Reshaping a nanobody against a bacterial FAD-binding domain protein

The starting design is a 116-residue nanobody directed at an FAD-binding FR-type domain-containing protein from Pseudomonadota.

Target sequence: MAKPTPRVLEVIGTRYITPNMCRVTLGGAGMVDFPIDQESAYIKLMFPQDADSRPLMRTYTVSVQREDAIDVDFALHETEGPASAWARNAQVGNQILIGGPGPKKAH

Starting nanobody: QVQLVESGGGLVRTGGSLRLSCAASGSDVFIVQAKWYRQAPGLQREWIATIWYGFPDRYASSVEGRFTGSRENEETVYLYLNNLEPEDTAVYYCEVFIFDTGESYWGQGTQVTVSS

Computed backbone of the complex, before any changes:
Amino acid sequence: MAKPTPRVLEVIGTRYITPNMCRVTLGGAGMVDFPIDQESAYIKLMFPQDADSRPLMRTYTVSVQREDAIDVDFALHETEGPASAWARNAQVGNQILIGGPGPKKAH
Amino acid sequence: QVQLVESGGGLVRTGGSLRLSCAASGSDVFIVQAKWYRQAPGLQREWIATIWYGFPDRYASSVEGRFTGSRENEETVYLYLNNLEPEDTAVYYCEVFIFDTGESYWGQGTQVTVSS
């Protein structure tokens, strides 16, 4: 397995799968050579902030893998953090940098 | 073990140009964001540009149109300073965010001096 480089992915859809869980579908040209069979694999998401702010890195998992896209699930909180805010406001065409996929979650 | 070095500063006349370099070294270095700042004597450090991997670059209004960032490779980012004015005189710093470490690193700065 080649060492993963950062990928730029594009939001191609969002939907709520429960009132408190937003599923963001990520695709685009950055999915080229994304490995198969990666459901439950760890990924790092880097959330771009304002030009004045440091990037925020958070670990998520591939919830569903599609042919040329992945789904990532975001738990939404009453007290909204930067990742939840990004997911709540995500629109088709928005971009995000990811690393991985890495090892799958331990059971 | 990431080390960051700025270079390319110097003395130029008004209207001149310089190319600043921000180079990181170490294992598994991938710059995903390079922010450029400058600090003139007696003033606060000023953000001037953000150069991204994969996202649009951004510039402070004071330098937009005159300064342009570019990416040489995963480890090196340039800032081209064009049409320099005496007010651009400052020490220029870059802060890079490295993907694999998830941390930011600063260089020591490079002096730019613009004479009349």

Residues are numbered sequentially along each chain, without an antibody numbering scheme. Every structure and outcome here is a computational prediction, untested by experiment.

The nanobody sits across several strands and two loop regions of the target. Its Val32, Trp52, Tyr53, Phe55, Phe97 and Phe99 cover a largely nonpolar patch that includes the target's Pro6, Met46, Pro48, Pro55, Met57 and Leu97. Around the edge, the binder's Asp28 and Asp100 pair with target Lys3, and its Glu103 with target Arg54. Each variant is built on, and compared with, the best design so far, called the working design.

1. Aspartate in place of Phe97, in CDR3, is predicted to be very damaging. The phenylalanine rests against the target's Pro55 and Met57, and without it the nanobody finds no reliable pose. A short, charged side chain probably covers these greasy residues poorly and is costly to bury. Phe97 stays.

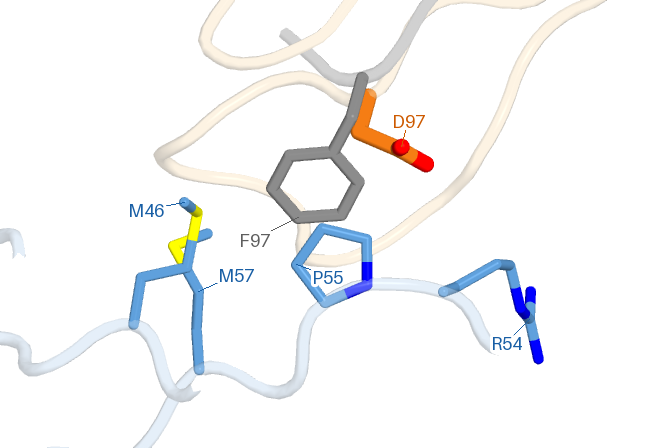
Aspartate in place of binder Phe97 near target Met46, Arg54, Pro55 and Met57, with the old side chain gray, the new one orange and the target's residues blue. The close-ups each come from a single predicted structure, whose polar contacts are dashed; the description keeps to bonds found in a majority of the models.

2. With isoleucine in place of Lys35, in CDR1, the modelled interface improves greatly. The lysine donates a hydrogen bond to the backbone of target Asp52, whereas isoleucine packs against Asp52 and Ser53. Neighbouring binder residues join in: Gln33 and Tyr37 form hydrogen bonds to this loop's backbone, and Trp47 meets target Asp52. The compact side chain seems to let the loop settle against the nanobody. Ile35 enters the working design.

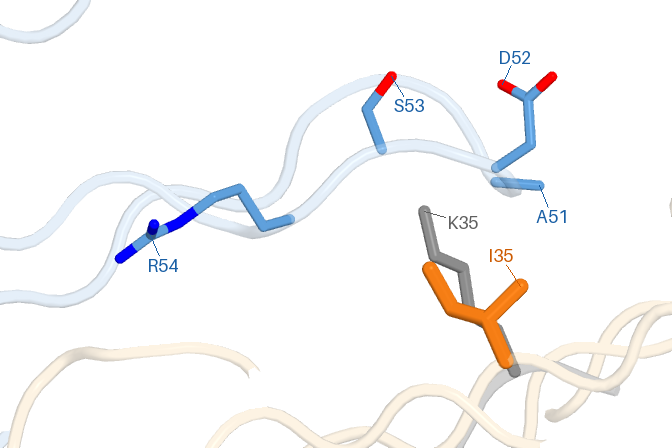
Isoleucine in place of binder Lys35, beside target Ala51, Asp52, Ser53 and Arg54.

3. A variant with glutamate in place of Gly102, in CDR3, scores far below the working design. The glycine only grazes target Arg54 and Met57, yet the replacement leaves the complex without a convincing pose. Added bulk or charge may disturb CDR3, though the contacts do not establish a cause. The replacement is set aside.

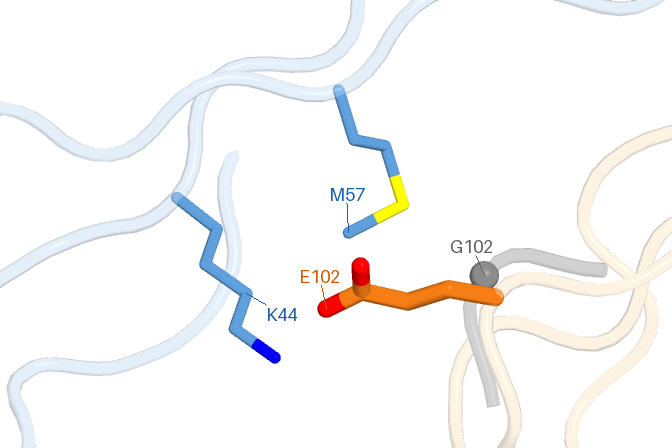
Glutamate in place of binder Gly102, overlaid on the earlier design's pose with target Lys44 and Met57.

4. Tyrosine in place of Phe55, in CDR2, is predicted to be advantageous. The ring still lies against target Pro48, Ile96 and Leu97, and the residue now also hydrogen-bonds to the backbone of target Met46 and Leu97. The added hydroxyl appears to satisfy exposed backbone groups without sacrificing packing. Tyr55 is carried forward.

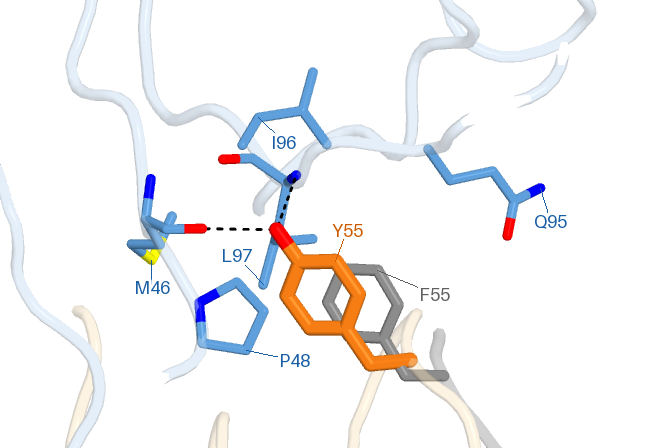
Tyrosine in place of binder Phe55, among target Met46, Pro48, Gln95, Ile96 and Leu97.

5. Glutamate in place of Gly102, now alongside Tyr55, makes the modelled interface deteriorate sharply. Here the glycine has a backbone hydrogen bond to target Arg54, while the variant again has no dependable pose. The change in CDR2 has evidently not helped CDR3 accommodate glutamate, and the working design keeps its glycine.

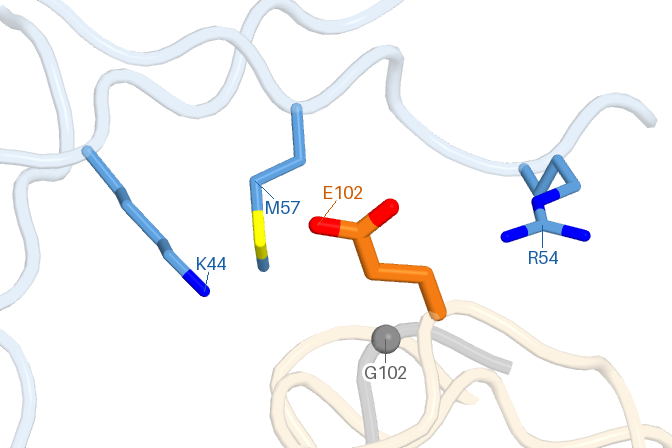
Glutamate in place of binder Gly102, superimposed on the earlier design's pose with target Lys44, Arg54 and Met57.

6. Isoleucine in place of Trp52, in CDR2, scores far below the working design. The broad indole covers target Pro48 and Pro55, but isoleucine only brushes Met46 and Pro48. Although the binder's Phe99 gains contact with target Met57, its Tyr53 leaves target Pro6, and its Tyr55 loses target Ile96 and the hydrogen bond to Met46. Tryptophan probably braces CDR2 as well as filling space, and it is retained.

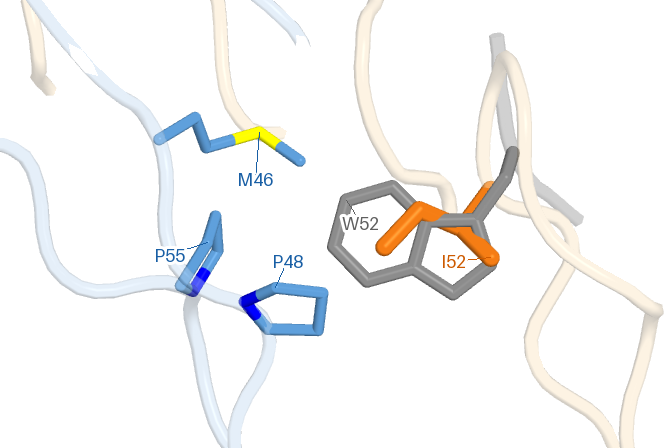
Isoleucine in place of binder Trp52, with target Met46, Pro48 and Pro55.

7. The next variant combines valine in place of Arg58 (CDR2), serine in place of Asp100 and glutamate in place of Gly102 (both CDR3). The modelled interface improves. Valine keeps the arginine's contact with target Ala51. Serine lightly touches target Pro4, where the aspartate had by now no stable partner, and the binder's Asp28 also reaches Pro4. Glu102 preserves the backbone hydrogen bond to target Arg54, packs against Lys44 and Met57, and forms a salt bridge with Lys44.

Since glutamate alone was damaging, context matters. Removing the nearby negative charge of Asp100 may make room for another, but this variant cannot separate the contributions. All three replacements join the working design.

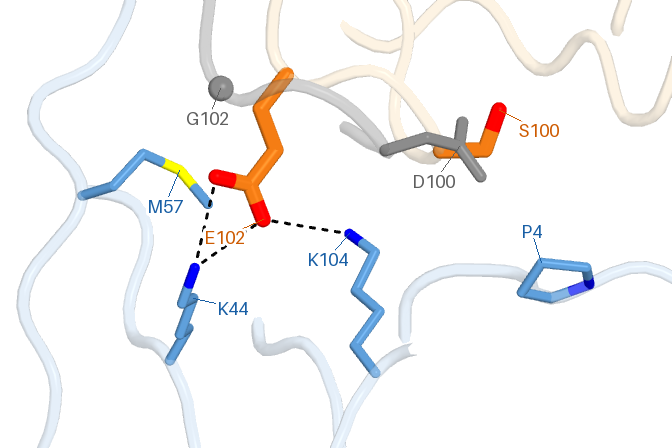
Glutamate in place of binder Gly102 and serine in place of Asp100, with target Pro4, Lys44, Met57 and Lys104.

8. Glutamate in place of Phe99, in CDR3, is predicted to be severely damaging. The ring nestles among target Pro4, Thr5, Pro6, Met46 and Gly99, and the variant has no credible pose. This mostly nonpolar site probably offers a carboxylate little to offset the loss of surrounding water. Phe99 remains.

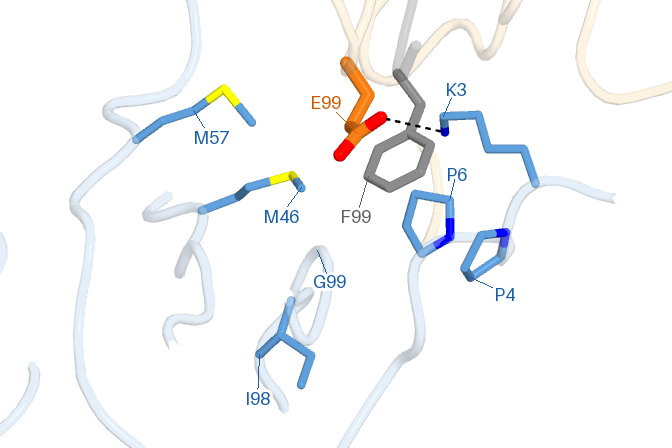
Glutamate in place of binder Phe99, with target Lys3, Pro4, Pro6, Met46, Met57, Ile98 and Gly99.

9. Lysine in place of Ile35, a return to the original residue, scores below the working design. Lysine keeps the packing on target Asp52 and Ser53 and recovers its backbone hydrogen bond, but the binder's Tyr37 stops packing on Asp52. The extra bond apparently does not repay the cost of confining a flexible, charged side chain. Isoleucine stays.

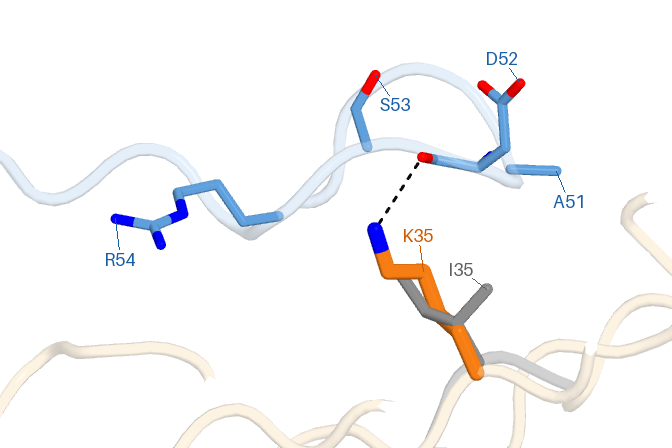
Lysine in place of binder Ile35, next to target Ala51, Asp52, Ser53 and Arg54.

10. With tyrosine in place of Phe30 (CDR1), serine in place of Tyr55 and isoleucine in place of Val58, the modelled interface deteriorates badly. Tyr30 still meets target Thr5 and Pro6, and Ile58 still meets target Ala51. Ser55, however, loses the tyrosine's hydrogen bonds and hardly reaches target Pro48. Elsewhere, the binder's Val29, Ile35 and Tyr37 give up interactions with target Lys3, Ser53 and Asp52, respectively. Losing the ring at 55 is a likely cause, though it is not isolated. None of the replacements is kept.

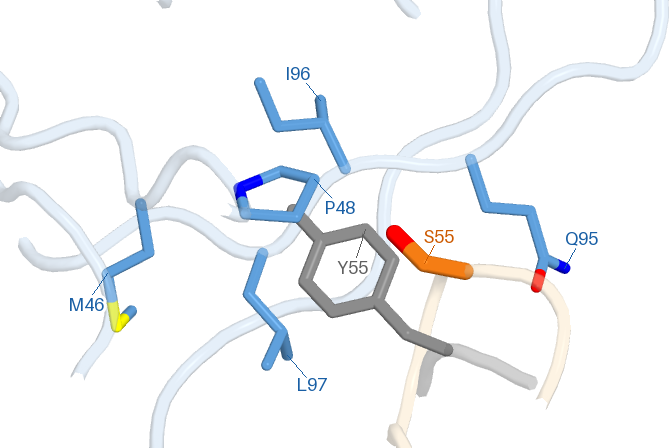
Serine in place of binder Tyr55, with target Met46, Pro48, Gln95, Ile96 and Leu97.

11. Proline in place of Ile35, tyrosine in place of Thr50 (CDR2) and glutamine in place of Ser100 together score far below the working design. Previously, Ile35 packs on target Asp52 and Ser53, Thr50 hydrogen-bonds to the backbone of target Ala51, and Ser100 skims target Pro4. Afterwards, no pose is trustworthy. Proline could distort the nanobody's strand, or tyrosine could crowd the target's loop, but the blame cannot be assigned. The variant is dropped.

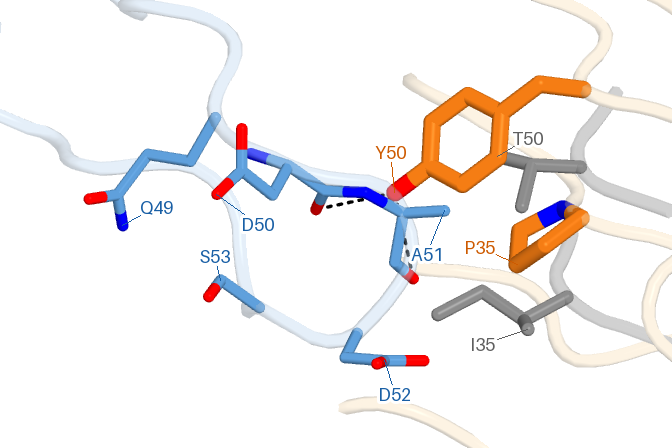
Tyrosine in place of binder Thr50 and proline in place of Ile35, beside the target loop from Gln49 to Ser53.

12. Leucine in place of Phe97 is predicted to be tolerated, scoring about level with the working design. It holds target Pro55 and Met57 but not Arg54. The binder also loses Glu103's salt bridge to Arg54 and Tyr37's packing on target Asp52. Set beside the aspartate result, this suggests that nonpolar bulk matters more here than aromaticity. With no clear gain, Phe97 stays.

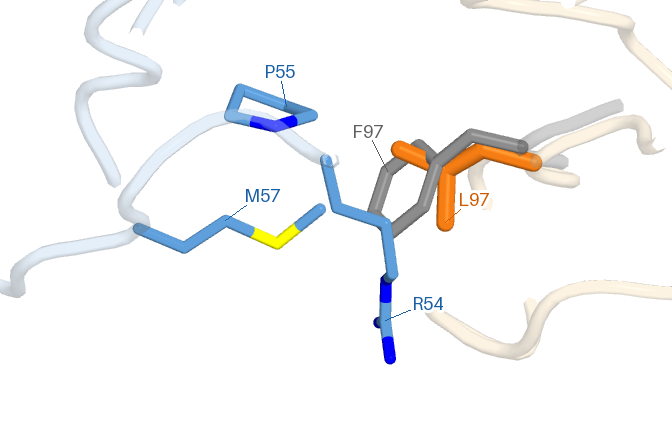
Leucine in place of binder Phe97, against target Arg54, Pro55 and Met57.

13. Alanine in place of Glu102 is predicted to be highly damaging. The interactions with target Lys44, Met57 and Arg54 disappear, and the nanobody adopts a different pose in which alanine just touches target Val8. In this background, glutamate appears to anchor the orientation through its charge and reach. Glu102 is retained.

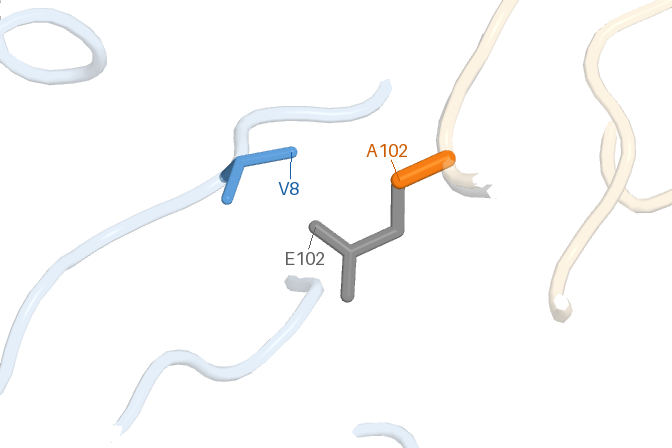
Alanine in place of binder Glu102 near target Val8, with the old binder laid onto the new pose.

14. Glycine in place of Asp28, in CDR1, leaves the modelled interface about as good as before. Packing on target Lys3 and Pro4 dwindles to a faint contact with Lys3, so this peripheral side chain probably contributes little. The working design keeps Asp28.

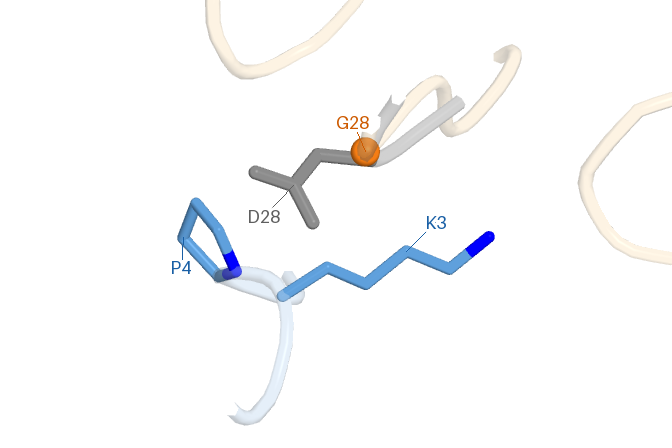
Glycine in place of binder Asp28, near target Lys3 and Pro4.

15. With asparagine in place of Tyr53, in CDR2, the variant scores far below the working design. Tyrosine spans target Pro6, Val8 and Leu97, while asparagine scarcely reaches Leu97. The binder's Asp28 also leaves target Pro4, and its framework residues Glu74 and Glu75 lose their salt bridges to target Lys3. The ring likely helps hold the target's N-terminal stretch against the nanobody. Tyr53 remains.

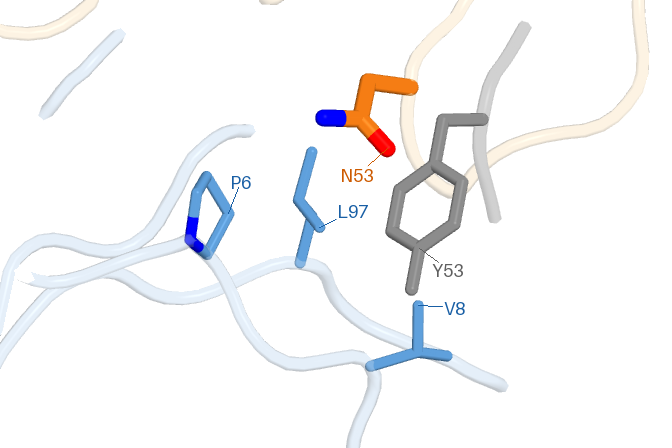
Asparagine in place of binder Tyr53, facing target Pro6, Val8 and Leu97.

16. Valine in place of Gln33, in CDR1, is predicted to be tolerated, with no real change in standing. A hydrogen bond to the backbone of target Ser53 gives way to a glancing contact with Pro55. As with Leu97 in the binder, Tyr37's packing on target Asp52 and Glu103's salt bridge to target Arg54 are lost, suggesting that these are dispensable. Gln33 stays.

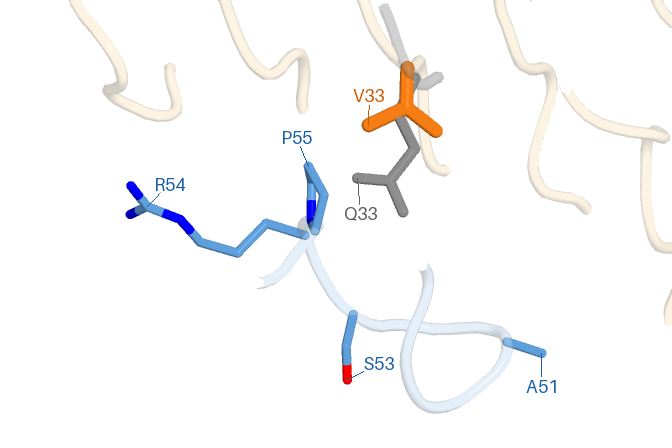
Valine in place of binder Gln33, with target Ala51, Ser53, Arg54 and Pro55.

17. Leucine in place of Phe30, tryptophan in place of Tyr55 and isoleucine in place of Ser100 make the modelled interface deteriorate steeply. Leu30 keeps target Thr5 and Pro6, and Ile100 packs on target Pro4. Trp55 lies against target Met46, Pro48, Ile96 and Leu97, but trades tyrosine's hydrogen bonds for one to the backbone of Gln95. The binder's Tyr53 loses target Val8. The larger ring may shift CDR2, though these contacts do not fully explain so large a drop, and any of the replacements could contribute. None is adopted.

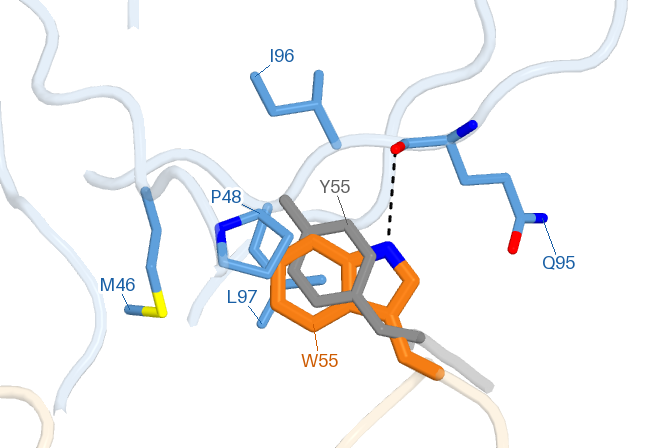
Tryptophan in place of binder Tyr55, among target Met46, Pro48, Gln95, Ile96 and Leu97.

The best design overall is variant 7, carrying Ile35, Tyr55, Val58, Ser100 and Glu102. It scores far above the start, and its interface is predicted with confidence.

Final nanobody: QVQLVESGGGLVRTGGSLRLSCAASGSDVFIVQAIWYRQAPGLQREWIATIWYGYPDVYASSVEGRFTGSRENEETVYLYLNNLEPEDTAVYYCEVFIFSTEESYWGQGTQVTVSS

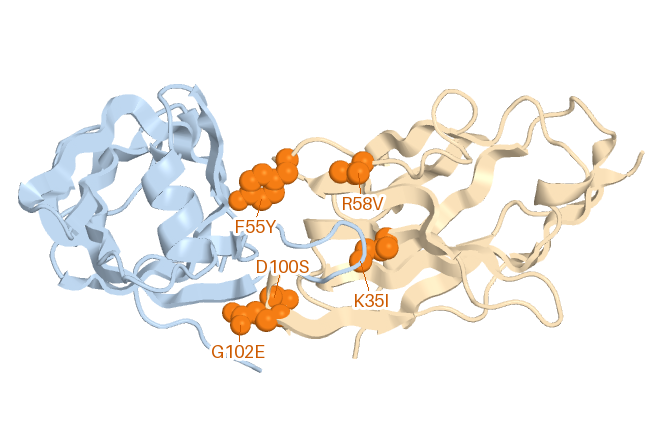
The final complex, with the target pale blue, the binder pale orange and side chains that differ from the start as orange spheres.

Against this target, the predictions favor a core of large, mostly aromatic side chains. The binder's Trp52 covers target Pro48 and Pro55, its Tyr53 spans target Pro6, Val8 and Leu97, and its Phe99 lies between the target's N-terminal stretch and Met46. Binder position 97 needs nonpolar bulk, either phenylalanine or leucine. At 55, tyrosine is preferred, apparently because it combines packing with hydrogen bonds to the target's backbone.

Around that core, the predictions favor isoleucine over lysine at binder position 35, facing target Asp52 and Ser53. They also favor glutamate at 102, reaching target Lys44, although that benefit appears only in the company of Val58 and Ser100. Binder positions 28 and 33 are more forgiving. The changes to avoid are acidic residues at 97 or 99, smaller side chains at 52 or 53, and trimming Glu102 once it is in place.